The target is a PaaI family thioesterase from Campylobacterales: MERETETVTLAEEDTHHLEETLHTHLQIQRNHSYEILTLENGHARVRMQTKLSEQIDESAYIYEASLFSCANFCAVASVNEKDSHLISARIDFLDPVRVEDESVLFEATATTTSSGKKHIDVVGTVRGIVVFESSFVTIKLDNRSLLKED

The starting design is a 74-residue minibinder: MSLEIIELIIKIKELKKKIREVETLIDIVVDMKNRDPENEKKYLRIISKLDDIEWSLKWDLLRAKTRLERARRQ

Predicted structure:
């Protein structure tokens, strides 16, 4: 029996409780209502709902920067370190996303390099089809002026 | 098998090989740094540049894999 179907228990929903241990970008999560589905060391899955407020005028399409915003959040969540900042990004928007698509699923995989930078690949899918791909580089800035009293 | 799919498979294999070569070089430079701490800053700069090269290769690999996946669905 698959764990993803009928055997998911409250204990497995309580492993989503680990998502409550997000240590960074908390206001970003709240303001955008991003849904964290998985949060593990070096790995995150985040769902972004398509919103009418992000539709381009009268077109059916979602503003592309909204995709980047959630992908970036997914990337930093996968690292889950305070003072983590994006310094580089490469992005392809492969297919337009529509409000009627209902949601986009972002999945991030992070690795730490020998220089200490984080490289994070993020892929966004709609119904299993890749519509967004990206790779991010983040660093940890030890700058207490960015946060009030670490 | 379409020519595009064949070219993508070859490109993926070539990128994986280049990534392994860069990772090997990084390991060598890390070992040099550990054995020669008087020049640590010089070695760290080299490692950072190699990490950047690896990032570009990994980006190309991700894109090639995505294109292959999409080509196979069509």
């Amino acid at each position: 029996m698959e764990r993803e179907t009928e055997t998911v228990t409250l204990a497995e929903e309580d492993t989503h409780h680990l998502e409550e241990t997000l240590h960074t970008h908390l206001q970003i999560q709240r303001n955008h209502s991003y849904e964290i589905l998985t949060l593990e060391n070096g790995h995150a899955r985040v769902r972004m709902q398509t919103k009418l407020s992000e539709q381009i005028d009268e077109s059916a399409y979602i503003y592309e920067a909204s995709l980047f915003s959630c992908a970036n959040f997914c990337a930093v969540a996968s690292v889950n370190e305070k003072d983590s900042h994006l310094i580089s990004a490469r992005i392809d928007f492969l297919d337009p996303v529509r409000v009627e698509d209902e949601s986009v699923l972002f999945e991030a995989t992070a690795t730490t390099t020998s220089s200490g930078k984080k490289h994070i690949d993020v892929v966004g899918t709609v119904r299993g089809i890749v519509v967004f791909e990206s790779s991010f580089v983040t660093i940890k800035l030890d700058n207490r002026s960015l946060l009030k009293e670490d | 098998m379409s020519l595009e799919i064949i070219e993508l498979i070859i490109k993926i294999k070539e990128l994986k090989k280049k990534i392994r070569e860069v990772e090997t070089l990084i390991d060598i430079v890390v070992d040099m740094k550990n054995r020669d701490p008087e020049n640590e800053k010089k070695y760290l700069r080299i490692i950072s540049k190699l990490d950047d090269i690896e990032w570009s290769l990994k980006w190309d690999l991700l894109r090639a894999k995505t294109r292959l996946e999409r080509a196979r669905r069509q």

The site is a stretch of target strands, including R90, D92, T113, K117, H119, D121 and E133 to V137, flanked by loops bearing L94, D95, S114 and S115. The binder lays its second helix across it. Below, residues numbered 88 and above are the target's, and lower numbers are the binder's. All structures and outcomes are computed predictions, not laboratory measurements. Each round mutates the incumbent, the best design so far.

Round 1 introduces T66->I and R70->Y, and with them in place, predicted binding falls sharply. T66 had hydrogen bonded to E133, while R70 formed a salt bridge with D95. Isoleucine cannot make that hydrogen bond and tyrosine lacks the charge, so either loss may matter, but the variant cannot be placed reliably on the target.

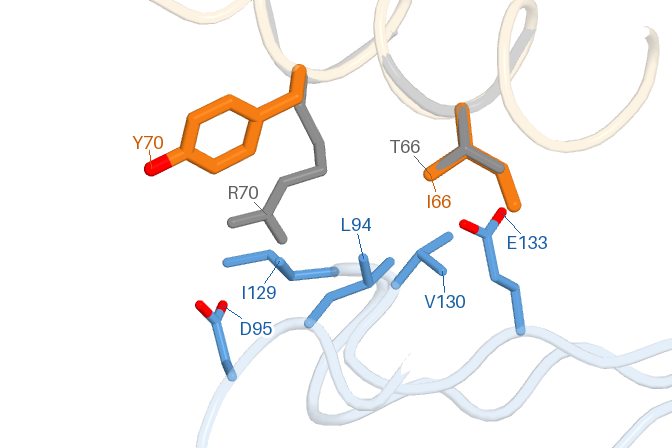
T66->I and R70->Y, overlaid on the earlier pose near D95, V130 and E133, with old side chains gray, new ones orange and target residues blue. The close-ups each come from a single predicted structure, whose polar contacts are dashed; the text goes by what most predictions agree on, which may be fewer bonds.

Round 2 tries W55->D and R63->K. Judged against the incumbent, the variant's predicted hold is looser. W55 had spread over a patch including R90, H119 and S135 to V137, which the small, charged aspartate only grazes. K63 also loses arginine's salt bridge with D92, so both mutations may contribute.

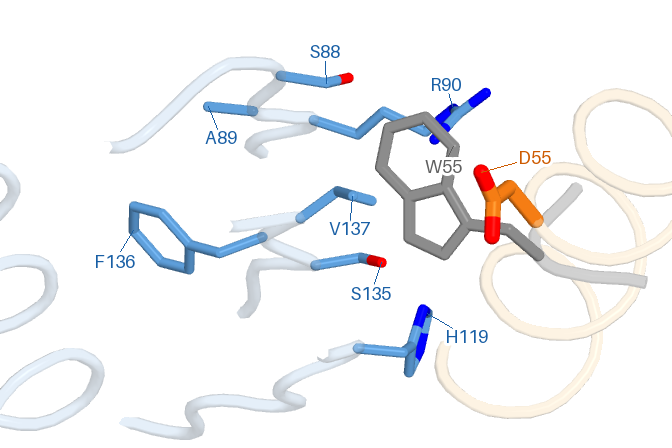
W55->D beside R90, H119 and S135 to V137.

Round 3 brings W55->F and L62->R, and the prediction, in a word, is better. Phenylalanine keeps an aromatic ring on most of tryptophan's patch. Where L62 merely rested against D121, arginine forms salt bridges with D121 and E133 and hydrogen bonds to S135 and the backbone of V122 and S134. A long, positive side chain suits this acidic spot and probably explains the gain, though it is not tested alone. Both mutations enter the incumbent.

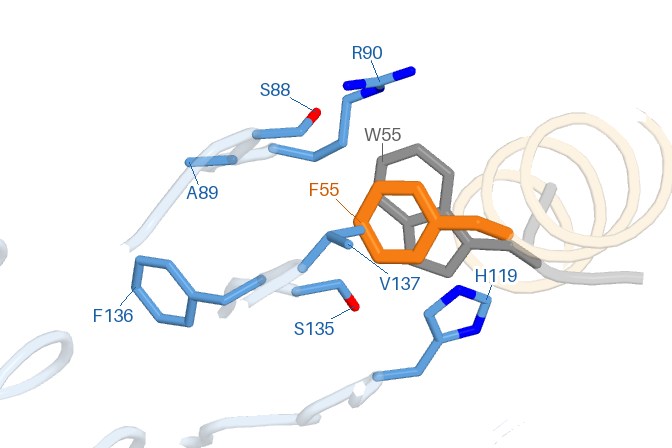
W55->F among S88, R90, H119 and S135 to V137.

With S48->D and R62->M in round 4, modelled binding drops steeply. D48 turns a hydrogen bond with K117 into a salt bridge, which looks harmless. Methionine still reaches D121 and E133 but offers neither charge nor arginine's hydrogen bonds, making it the likelier cause.

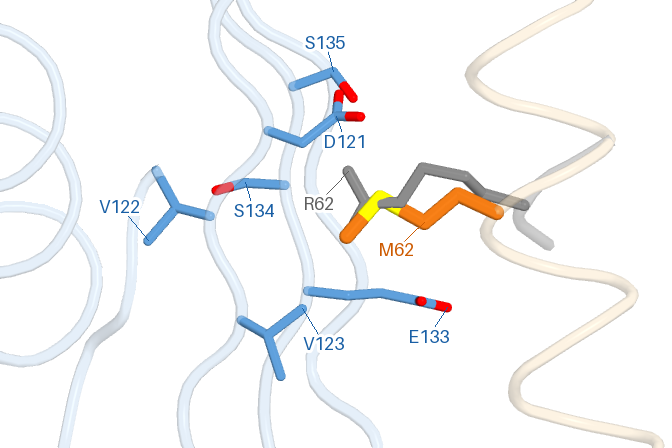
R62->M next to D121, V122 and E133 to S135.

Round 5 pairs V30->I with D52->E, and the predicted grip is much looser than the incumbent's. Residue 30, on the first helix, brushes S114 before and after, and E52 preserves the salt bridge with K117. These contacts do not explain the loss.

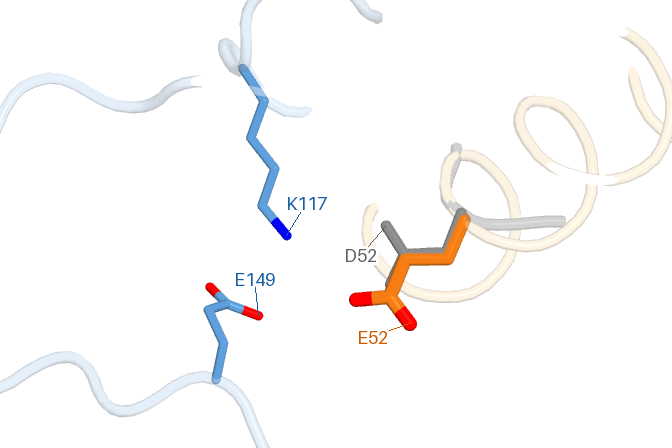
D52->E with K117 and E149.

For S48->A and R67->L in round 6, the one-word forecast is worse. Alanine lacks the hydroxyl that hydrogen bonded to K117, a plausible cost. Residue 67 makes no lasting target contact in either form, although an indirect effect remains possible.

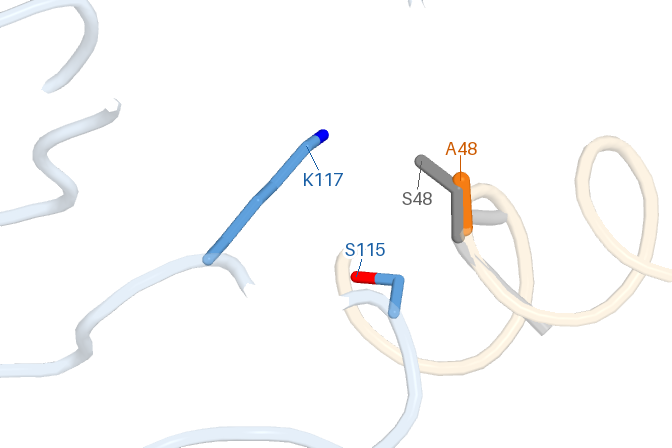
S48->A near S115 and K117.

Once round 7 installs V30->A and R67->H, predicted binding declines. Alanine gives up a faint contact with S114, and H67, like arginine, has no stable partner on the target. So little changes at the interface that the reason is unclear.

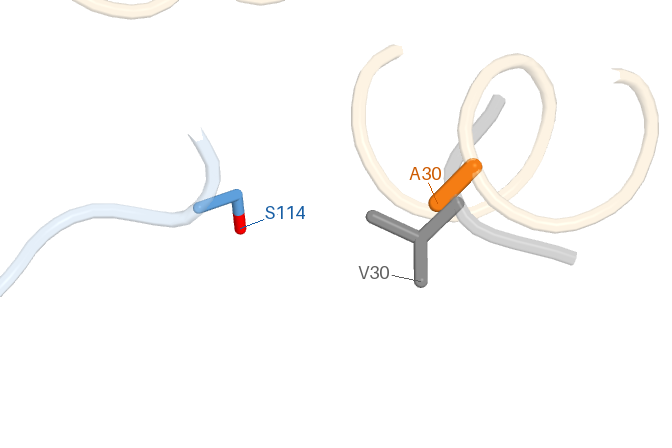
V30->A and the target's S114.

Round 8 tests R45->Y and I47->L, giving a modelled hold about as firm as the incumbent's. Leucine lies against S114 and S115 just as isoleucine did, suggesting that either hydrophobic shape fits. Residue 45 trades a glancing contact with D150 for packing against E149. Neither mutation is kept.

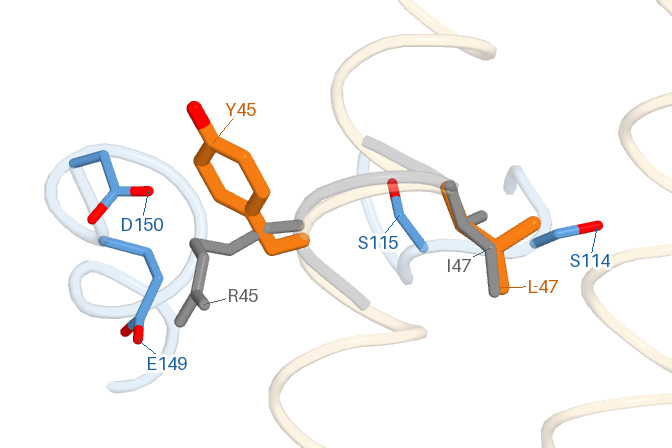
I47->L and R45->Y with S114, S115, E149 and D150.

Round 9 makes W59->Y and R63->H, best summed up as neutral in the prediction. Tyrosine covers tryptophan's footprint over R90 to D92, E133 and S134, adding hydrogen bonds to D92 and the target backbone. H63 hydrogen bonds to E133 but loses the salt bridge with D92. Elsewhere, D60 gains a salt bridge with R90 while R62 loses its bridge with E133. Gains and losses may cancel, and the incumbent stays.

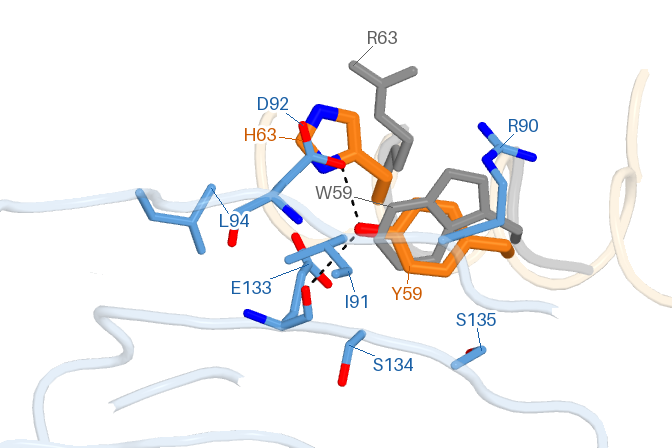
W59->Y and R63->H over R90 to D92 and E133 to S135.

With I26->K and R70->K in round 10, expected binding goes down. Residue 26 only skims S114 either way. K70 keeps the positive charge yet loses the salt bridge with D95, so arginine's reach and broad charged tip may be what this position needs.

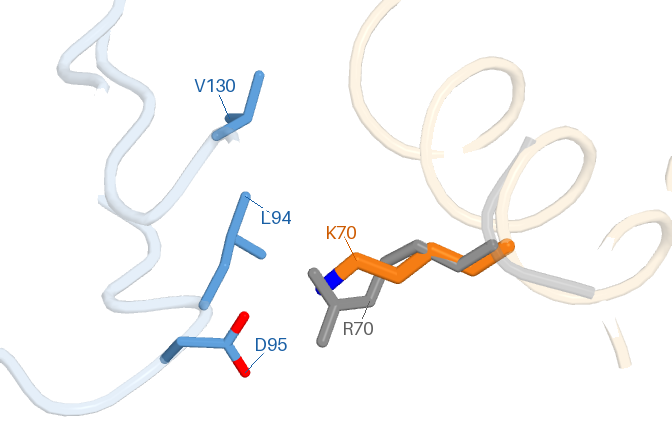
R70->K near L94, D95 and V130.

Round 11 combines I26->V and F55->L, and the computed hold is looser than the incumbent's. V26 keeps the faint touch on S114. Leucine contacts T113 and H119 but leaves R90 and S135 to V137, and the hydrogen bonds from S56 to R90 and R62 to S135 disappear. A flat ring seems to cover this patch better than a branched chain.

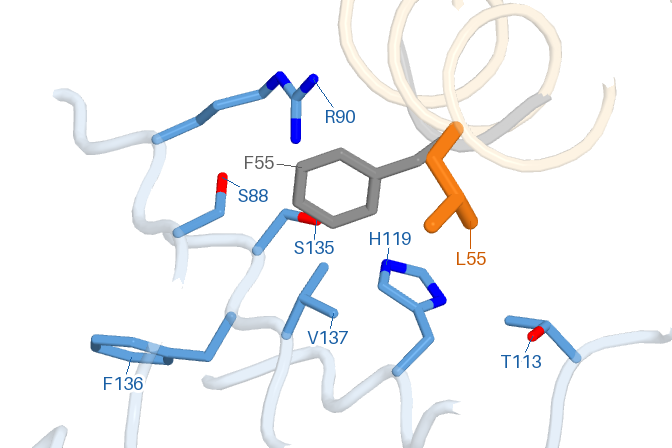
F55->L among R90, T113, H119 and S135 to V137.

The predicted verdict on round 12, D51->A with R63->A, is far worse. D51 had hydrogen bonded to T113 and S115, and R63 had paired with D92. Alanine can do neither job. No dependable bound structure emerges, so the two losses cannot be weighed separately.

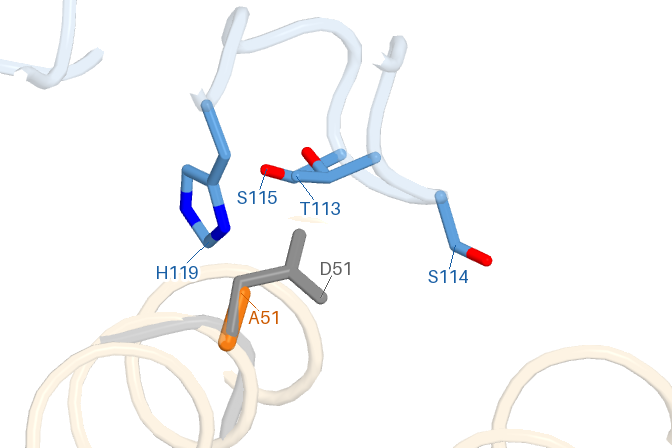
D51->A, overlaid on the earlier pose beside T113 to S115 and H119.

When round 13 puts in R62->N and R63->K, predicted binding weakens. The short, neutral asparagine reduces arginine's network to a hydrogen bond with D121. Lysine at 63 again fails to bridge to D92, suggesting that charge alone is not enough there.

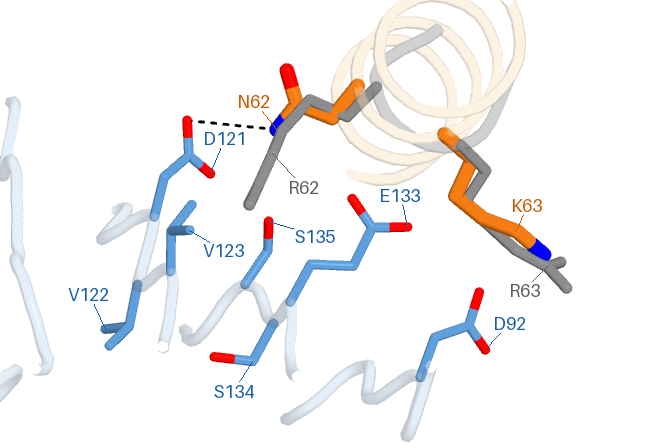
R62->N and R63->K facing D92, D121 and E133 to S135.

Round 14 introduces D51->E and S56->D, and the modelled hold is firmer than the incumbent's. The longer glutamate retains the hydrogen bonds to T113 and S115, adds one to the backbone of S114, and rests against S115. D56 converts serine's hydrogen bond with R90 into a salt bridge. Both suit their partners, though their shares of the gain are unknown, and both are carried forward.

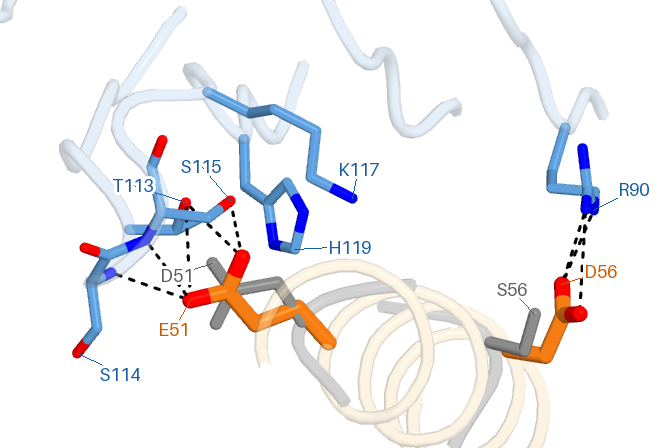
D51->E and S56->D with R90 and T113 to S115.

Round 15 tries E38->K and R73->A, and the word for the prediction is neutral. Neither loop residue 38 nor residue 73, near the binder's end, holds a steady target contact before or after, which fits the lack of effect. The incumbent is unchanged.

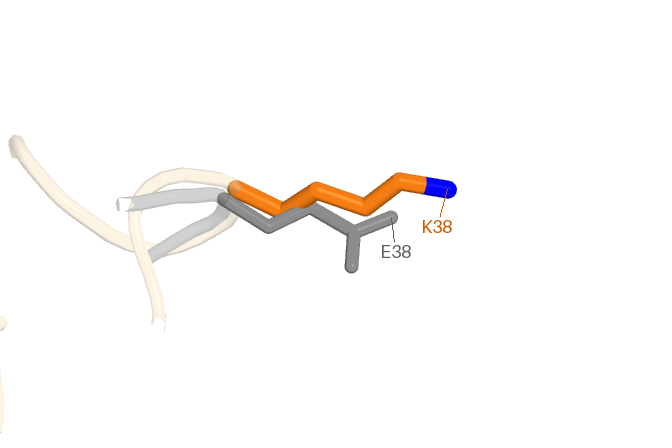
E38->K, with no target residue close enough to draw.

With E51->Y and F55->L in round 16, computed binding plunges, and the model finds no convincing placement. Leucine at 55 was already part of a losing variant. Tyrosine now also replaces the carboxylate that engaged T113 to S115 with a bulky ring, which plausibly deepens the damage.

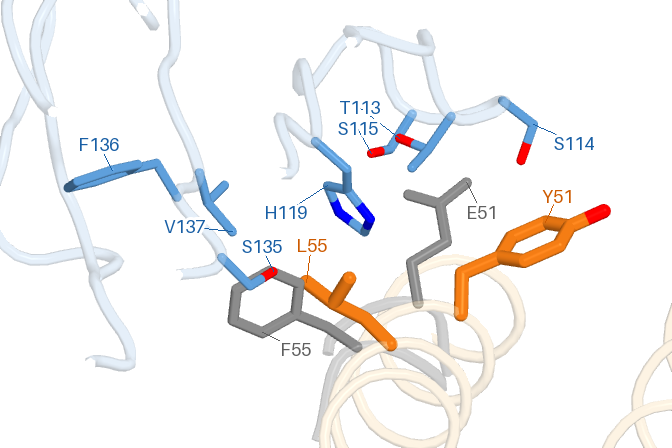
F55->L and E51->Y near T113 to S115, H119 and S135 to V137.

Round 17 applies W59->K and R62->D. Beside the incumbent's, the expected hold is far looser, and the bound position is uncertain. Lysine removes the ring that spanned R90 to D92, E133 and S134. Aspartate puts a negative charge where arginine paired with D121 and E133, probably repelling both.

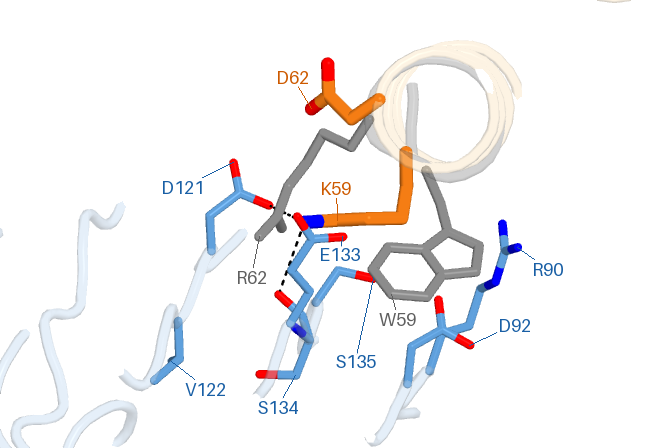
W59->K and R62->D with R90, D92, D121 and E133.

Round 18 brings L44->K and R62->G, and the forecast, in short, is much worse. K44 loses only light contact with S114 and S115, although I47 also leaves that loop. Glycine erases the salt bridges and hydrogen bonds at 62 and may destabilize the helix, making it the stronger suspect.

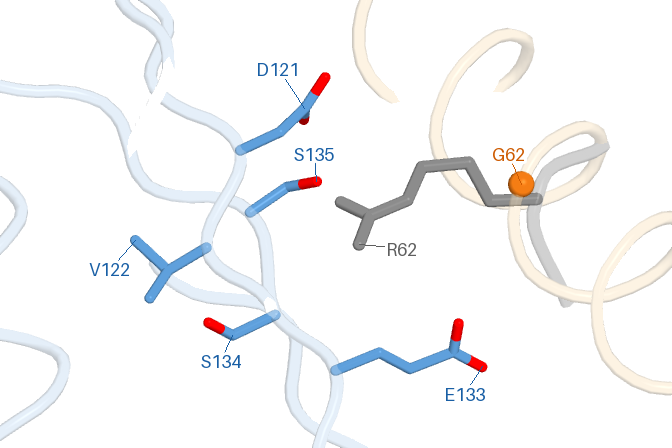
R62->G opposite D121, V122 and E133 to S135.

With F55->H and R62->A in round 19, predicted binding falls a long way. Histidine keeps most of the ring's contacts and adds hydrogen bonds to R90 and S135, whereas alanine scarcely reaches E133. Losing arginine is again the likelier cause, and new contacts from K41 and R45 to the target's tail do not make up for it.

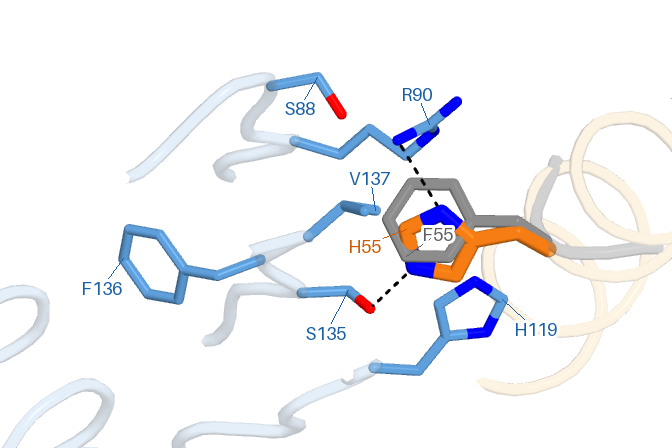
F55->H among R90, H119 and S135 to V137.

The best design overall comes from round 14. It carries D51->E, W55->F, S56->D and L62->R, and is predicted to bind far better than the start, with a confidently modelled interface: MSLEIIELIIKIKELKKKIREVETLIDIVVDMKNRDPENEKKYLRIISKLEDIEFDLKWDLRRAKTRLERARRQ

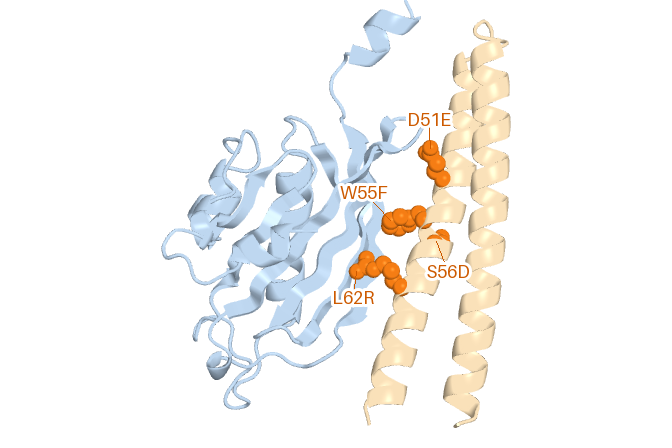
The final complex, with the target pale blue, the binder pale orange and side chains that differ from the start as orange spheres.

For this target, the predictions favor a helix with an aromatic center and charges matched to the surface around it. Position 62 gives the most consistent signal: arginine engages D121, E133 and the nearby backbone, and every variant replacing it fares worse, though always alongside another mutation. Position 55 favors a ring, phenylalanine in the best design, over H119 and S135 to V137. Position 59 suits tryptophan and appears to accept tyrosine.

Toward one end, the predictions favor hydrophobic packing at 47, serine at 48 and aspartate at 52 for K117, glutamate at 51 for T113 to S115, and aspartate at 56 for R90. Toward the other, they favor arginines at 63 and 70 for D92 and D95, and threonine at 66 for E133. They argue against leucine or aspartate at 55, alanine or tyrosine at 51, and neutral or acidic residues at 62. They also caution against assuming that lysine can stand in for arginine simply because the charge is the same.